Point mutations in a minibinder against a DUF3788 protein

The target is a DUF3788 domain-containing protein from Propionibacteriales.

Target sequence: MGNVFTDAQVRPEQGAISVALGDASSVWDEATEVFASAGAEVTWRHYRDGGWLAKASRNGKTLAWLCVTPGVLQVSFHFAERLRETLSNDRAINGHLRERIAQMPTSGNLFSIPLEVRTPDEVGDVKQLVALKLSTK

Starting binder sequence: MKSSKELVSEFIEALKAVLKDPSKENKERLRRVMKEIKEEEVQPEQIFSHLSKNFEPKVVRKIFGDRPDYALDYEHFFDLVEEFAEKQ

The two are predicted to dock like this:
């Protein structure tokens, strides 16, 4: 199951997002509030093969990519590979995220942390990764 | 109409050609493919993924440096590739 929003003529809007997320619908408001509190804008763009994706950015820096799938908000973060060792050993970062950072494959000079967000606790992971994006690079 | 896979393949081959022979013709071919990709709304992350698989990490680093966050959208991706190609 992939991106709910595939039609280039139908820009995502709050009602449709809530329907798509179902029981997880509160997660959209909670996650976007994390970005708003960080001073970020969330902007939508349609891609031919990926459908509608939202980009959270602040002062020209991309913080994360958001994709609405049935019942799940996907939030993806990219980090420079040079940061992997430092972040995977940083005891201020939750253990499950440190393990994830250590294990994710390299793509060129990046690694990515894709989050599947269904619950408020998982929005906590979004909040931590946003803070990391703002404090690095 | 070309698929995203075909466009990405053309981009990879055009970039390889510039690296092998940085002639005016090869640089112009690369620019034309990048323009087509941009017009067809192919996501830069898809291209970056294939580029990362087809080029050594040192080449990827020379193109994108320490600015990977900006390289994943249109405002930065094609500017960085074109800047790199002009230096060849």
């Amino acid at each position: 199951m992939g991106n709910v929003f595939t039609d280039a003529q139908v820009r995502p809007e709050q009602g449709a997002i809530s329907v798509a997320l179902g029981d997880a619908s509160s997660v959209w408001d909670e996650a976007t509030e994390v970005f708003a509190s960080a001073g970020a804008e969330v902007t939508w763009r349609h891609y031919r093969d990926g459908g509608w994706l939202a980009k959270a950015s602040r002062n020209g820096k991309t913080l994360a990519w958001l994709c609405v799938t049935p019942g799940v908000l996907q939030v993806s973060f990219h980090f420079a590979e040079r940061l992997r060792e430092t972040l995977s050993n940083d005891r201020a970062i939750n253990g499950h995220l440190r393990e994830r950072i250590a294990q994710m494959p390299t793509s060129g000079n990046l690694f990515s942390i894709p989050l599947e967000v269904r619950t408020p606790d998982e929005v906590g992971d979004v909040k931590q990764l946003v803070a990391l994006k703002l404090s690095t690079k | 109409m070309k698929s995203s896979k075909e466009l990405v393949s053309e981009f990879i081959e055009a970039l390889k050609a510039v690296l092998k022979d940085p002639s005016k013709e090869n640089k112009e071919r690369l620019r034309r493919v990048m323009k087509e990709i941009k017009e067809e709304e192919v996501q830069p992350e898809q291209i970056f993924s294939h580029l990362s698989k087809n080029f050594e990490p040192k080449v990827v680093r020379k193109i994108f440096g320490d600015r990977p966050d900006y390289a994943l959208d249109y405002e930065h991706f094609f500017d960085l590739v074109e800047e790199f190609a002009e230096k060849q």

All structures and all changes in binding described here are computed estimates, not measurements.

Trial 1. In our computational screen, Q43->E is predicted to weaken binding greatly. In the parent, here the starting binder, loop residue Q43 rests against target Y47. With glutamate, the binder cannot be placed reliably on the target. The swap keeps the shape but adds a negative charge, which this spot may not tolerate.

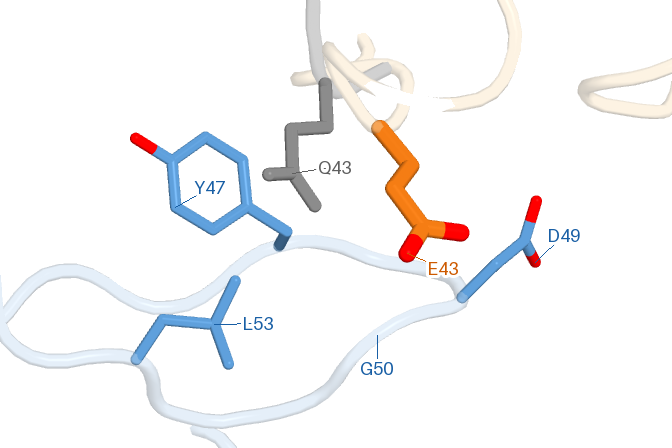
Q43->E overlaid on the parent's pose, with the old side chain gray, the new one orange and target Y47, D49, G50 and L53 blue. These views use one predicted model apiece and draw its polar contacts as dashes; some don't hold up in repeat predictions, and the text doesn't count them.

Trial 2. It would seem that S3->I leaves predicted affinity far lower. Binder S3, in the N-terminal loop, only grazes target R48, and the variant has no trustworthy bound arrangement. A branched, nonpolar side chain might disturb its neighbors K2 and S4, which hydrogen-bond to target R48 and D49.

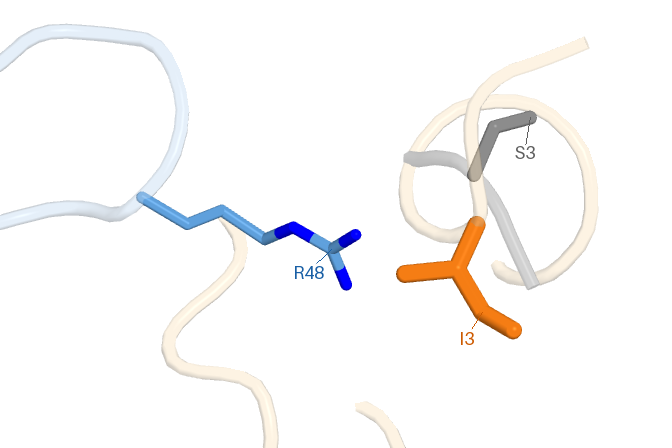
S3->I overlaid on the parent's pose, beside target R48.

Trial 3. Looking at F64->W, the computed binding verdict is unfavorable. F64, in binder helix 4, makes no consistent contact with the target, and with the larger ring the binder's placement becomes uncertain. The contacts do not explain why. The starting binder remains the parent.

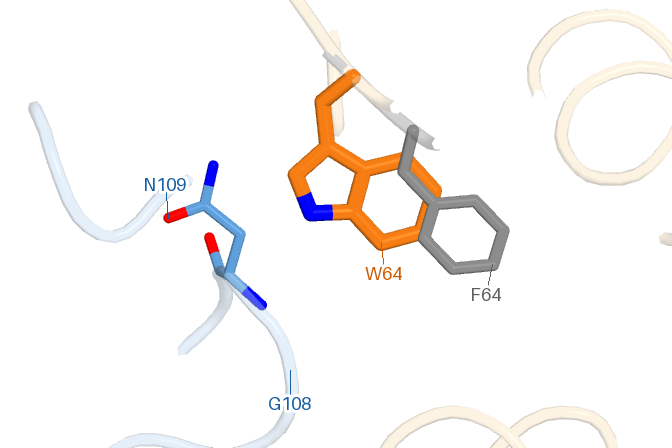
F64->W, with target G108 and N109.

Trial 4. Our screen predicts that Y70->E strengthens binding. Y70, in binder helix 5, lies against target G60 and K61, whereas glutamate just brushes K61. Binder R67 now meets target K137 and sits near the like charges of target K61 and R82. An acid may suit this basic surface better than a ring does. The variant becomes the parent.

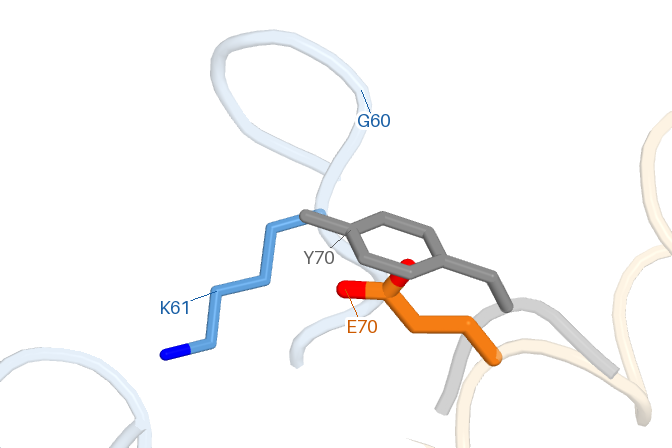
Y70->E, with target G60 and K61.

Trial 5. Q43->N appears to leave modelled affinity lower. In this parent, binder Q43 both touches target Y47 and hydrogen-bonds to the backbone of target G50. Asparagine keeps the ring contact but loses the bond, plausibly because it is one methylene shorter. Q43 stays.

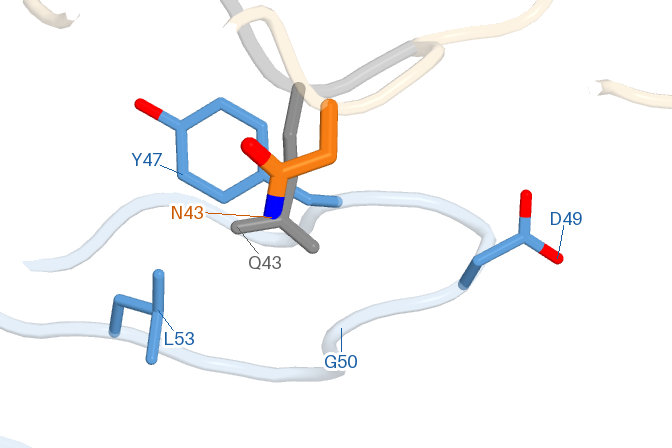
Q43->N, with target Y47, D49, G50 and L53.

Trial 6. For F48->L, the predicted verdict on binding is unfavorable. Either side chain reaches target L110 from binder helix 3, but with leucine, binder P44 loses its contact with target Y47 and binder D73 its hydrogen bond to target T62. An aromatic ring may be needed to seat this helix. The mutation is dropped.

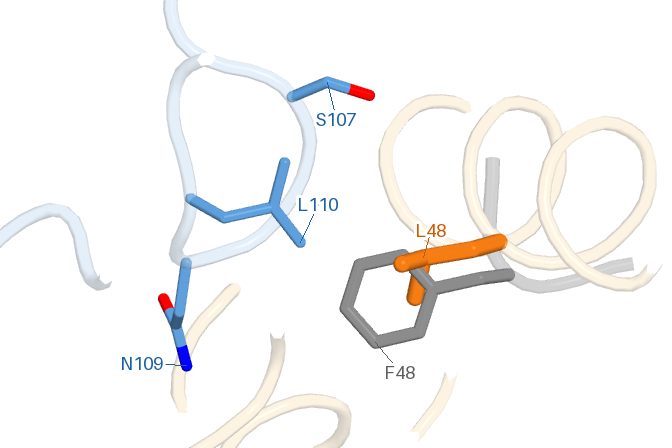
F48->L, with target S107, N109 and L110.

Trial 7. In the screen, V42->A is predicted to weaken binding. This binder loop position only skims target Y47, before and after. Binder E45 gains a contact with target H78, but the hydrogen bonds from binder Q43 to target G50 and from binder D73 to target T62 disappear. Valine, which may support the loop's shape, is retained.

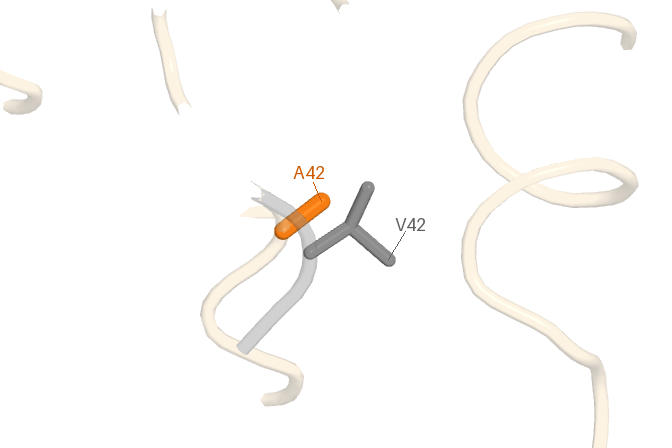
V42->A, with no target residue near enough to be drawn.

Trial 8. It would seem that D69->E leaves predicted affinity higher. D69, in binder helix 5, touches target H78 and F79 and forms a salt bridge with target K133. The longer glutamate keeps only the H78 contact, and binder Q43 loses its bond to target G50. These losses do not account for the gain. E69 joins E70 in the parent.

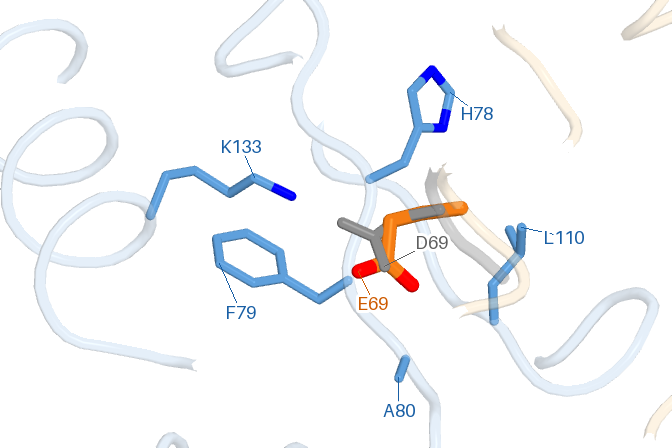
D69->E, with target H78, F79, A80, L110 and K133.

Trial 9. Looking at F48->Y, the computed binding verdict is favorable. Binder F48 sits against target G108 and L110. Tyrosine keeps the L110 contact and adds a hydrogen bond to the backbone of target N109, while binder E70 gains hydrogen bonds to the backbone and side chain of target T62. The ring probably preserves the fit that leucine could not, and the hydroxyl ties it to the target loop. Y48 is carried forward.

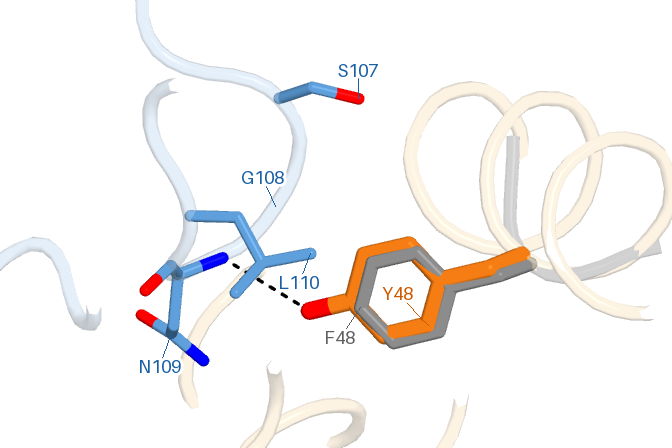
F48->Y, with target S107, G108, N109 and L110.

Trial 10. Our screen predicts that R67->V weakens binding sharply. Binder loop residue R67 lies along target K137, near the like charge of target R82. Valine removes that possible repulsion but hardly reaches K137. Binder E70 loses its bonds to target T62, and binder P57 its backbone hydrogen bond to target N109. Arginine's reach may outweigh the cost of its charge, and R67 stays.

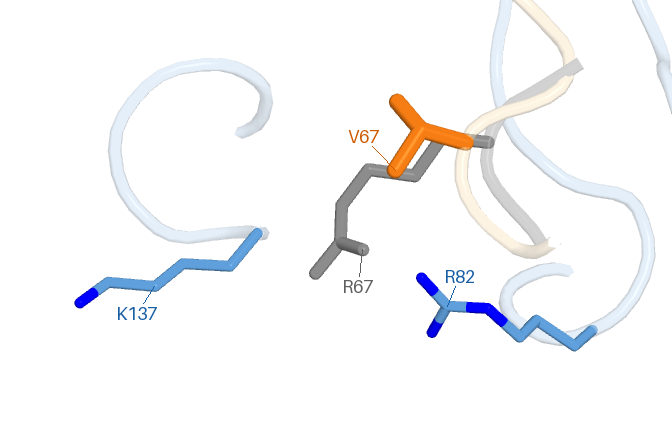
R67->V, with target R82 and K137.

Trial 11. L72->Y appears to leave modelled affinity much lower. L72, in binder helix 5, nestles against target H78 and L110. Tyrosine keeps both and also reaches target W65, and binder E69 gains a salt bridge with target K133. The added contacts do not explain the drop, though a rigid ring with a polar tip may fit this patch poorly. The parent is unchanged.

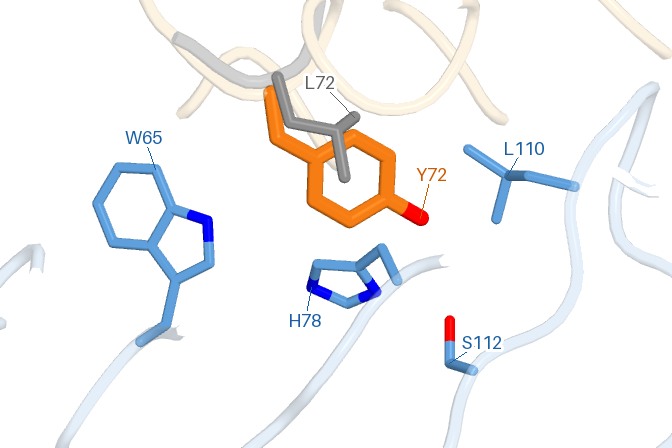
L72->Y, with target W65, H78, L110 and S112.

Trial 12. For Q43->E, now made in the parent carrying Y48, E69 and E70, the predicted binding verdict is unfavorable. Glutamate rests on target Y47 as glutamine does, but the bonds from binder P57 to target N109 and from binder E70 to target T62 are lost. Repulsion from nearby target D49 could be shifting the binder. Q43 stays.

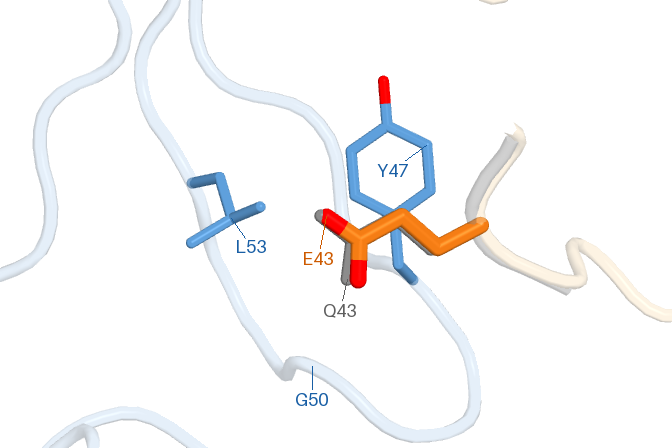
Q43->E, with target Y47, G50 and L53.

Trial 13. In our computational screen, E75->Y is predicted to weaken binding. Both side chains make only glancing contact with target R45 from a binder loop. Binder E41 gains a salt bridge with that arginine, but binder L72 comes away from target L110. Losing this nonpolar contact, or an acid near a basic patch, may be the cost. The mutation is set aside.

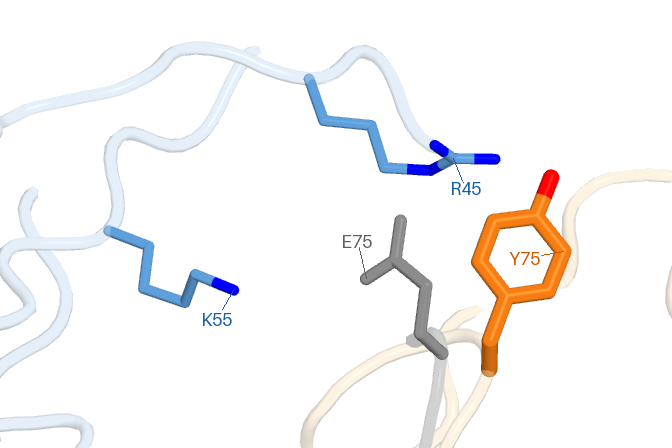
E75->Y, with target R45 and K55.

Trial 14. It would seem that Q43->M leaves predicted affinity lower. Methionine keeps the contact with target Y47 and adds one with target G50, yet binder E70 loses its bonds to target T62. With acidic, shorter and nonpolar replacements all faring worse, the position seems to prefer a neutral amide of glutamine's length. The parent is kept.

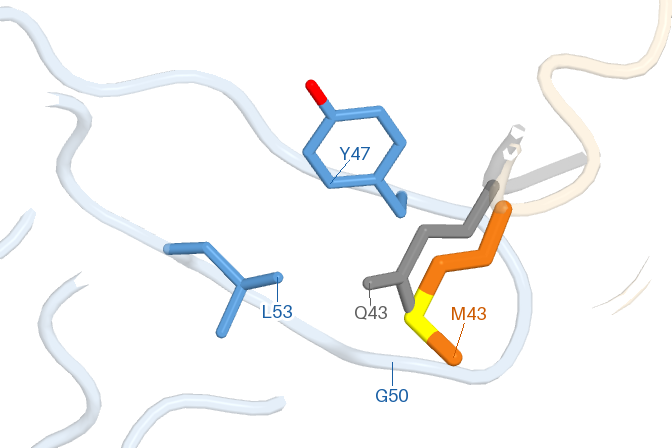
Q43->M, with target Y47, G50 and L53.

Trial 15. Looking at E40->L, the computed binding verdict is unfavorable. E40, in binder helix 2, forms a salt bridge with target R48. Leucine still touches the arginine but cannot pair with its charge, which suggests that the charge is what matters here. E40 stays.

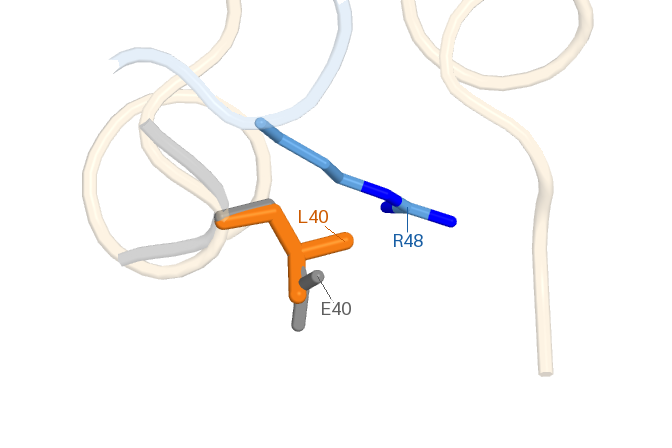
E40->L, with target R48.

Trial 16. Our screen predicts that V60->L strengthens binding. V60, in binder helix 4, lightly touches target N109, and leucine extends this faint contact to target G108. Elsewhere, binder Q46 gains a hydrogen bond to target D49, and binder D73 settles against target K55. The longer side chain may act indirectly, by adjusting how the binder sits. L60 is carried forward.

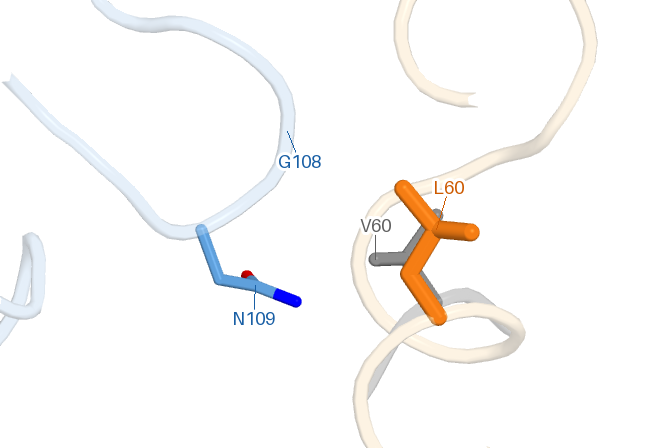
V60->L, with target G108 and N109.

The best design overall is F48->Y/V60->L/D69->E/Y70->E. It is predicted to bind far better than the starting binder, and its interface is modelled with confidence.

Final binder sequence: MKSSKELVSEFIEALKAVLKDPSKENKERLRRVMKEIKEEEVQPEQIYSHLSKNFEPKVLRKIFGDRPEEALDYEHFFDLVEEFAEKQ

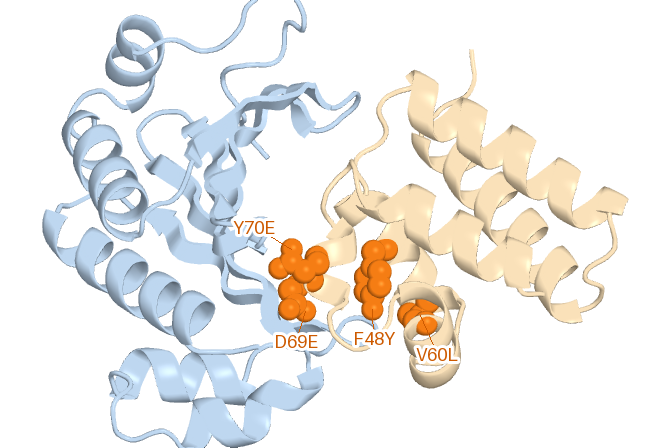
The whole final complex, with the target pale blue, the binder pale orange and the side chains that differ from the start as orange spheres.

Along target R45 to D49, the predictions favor acids facing the arginines and neutral polar groups facing the aspartate. Binder E40 pairs with target R48 and binder E75 with target R45, while binder S4 and Q46 hydrogen-bond to target D49. The backbones of binder K2 and E41 also hold target R48, and binder Q43, P44 and Y74 gather around target Y47.

Around target L110, the models favor nonpolar packing edged with hydrogen bonds. Binder position 48 does best with tyrosine, whose ring meets L110 while it bonds to the target backbone at N109. Leucine is preferred at binder positions 60 and 72, and binder S52, P57 and P68 add contacts with the same target loop. Nearby, the predictions favor glutamate at binder 69 against target H78, glutamate at binder 70 beside target K61 and T62, and a long arginine at binder 67 reaching target K137. Binder D73 supplies a salt bridge to target K55.

The predictions disfavor replacing binder Q43, giving up the acids at 40 and 75, shrinking the side chains at 42, 48 and 67, and adding bulk at 3, 64 and 72. Extra contacts alone are a poor guide: tyrosine at binder 72 touches more of the target than leucine does, yet is predicted to bind far less well.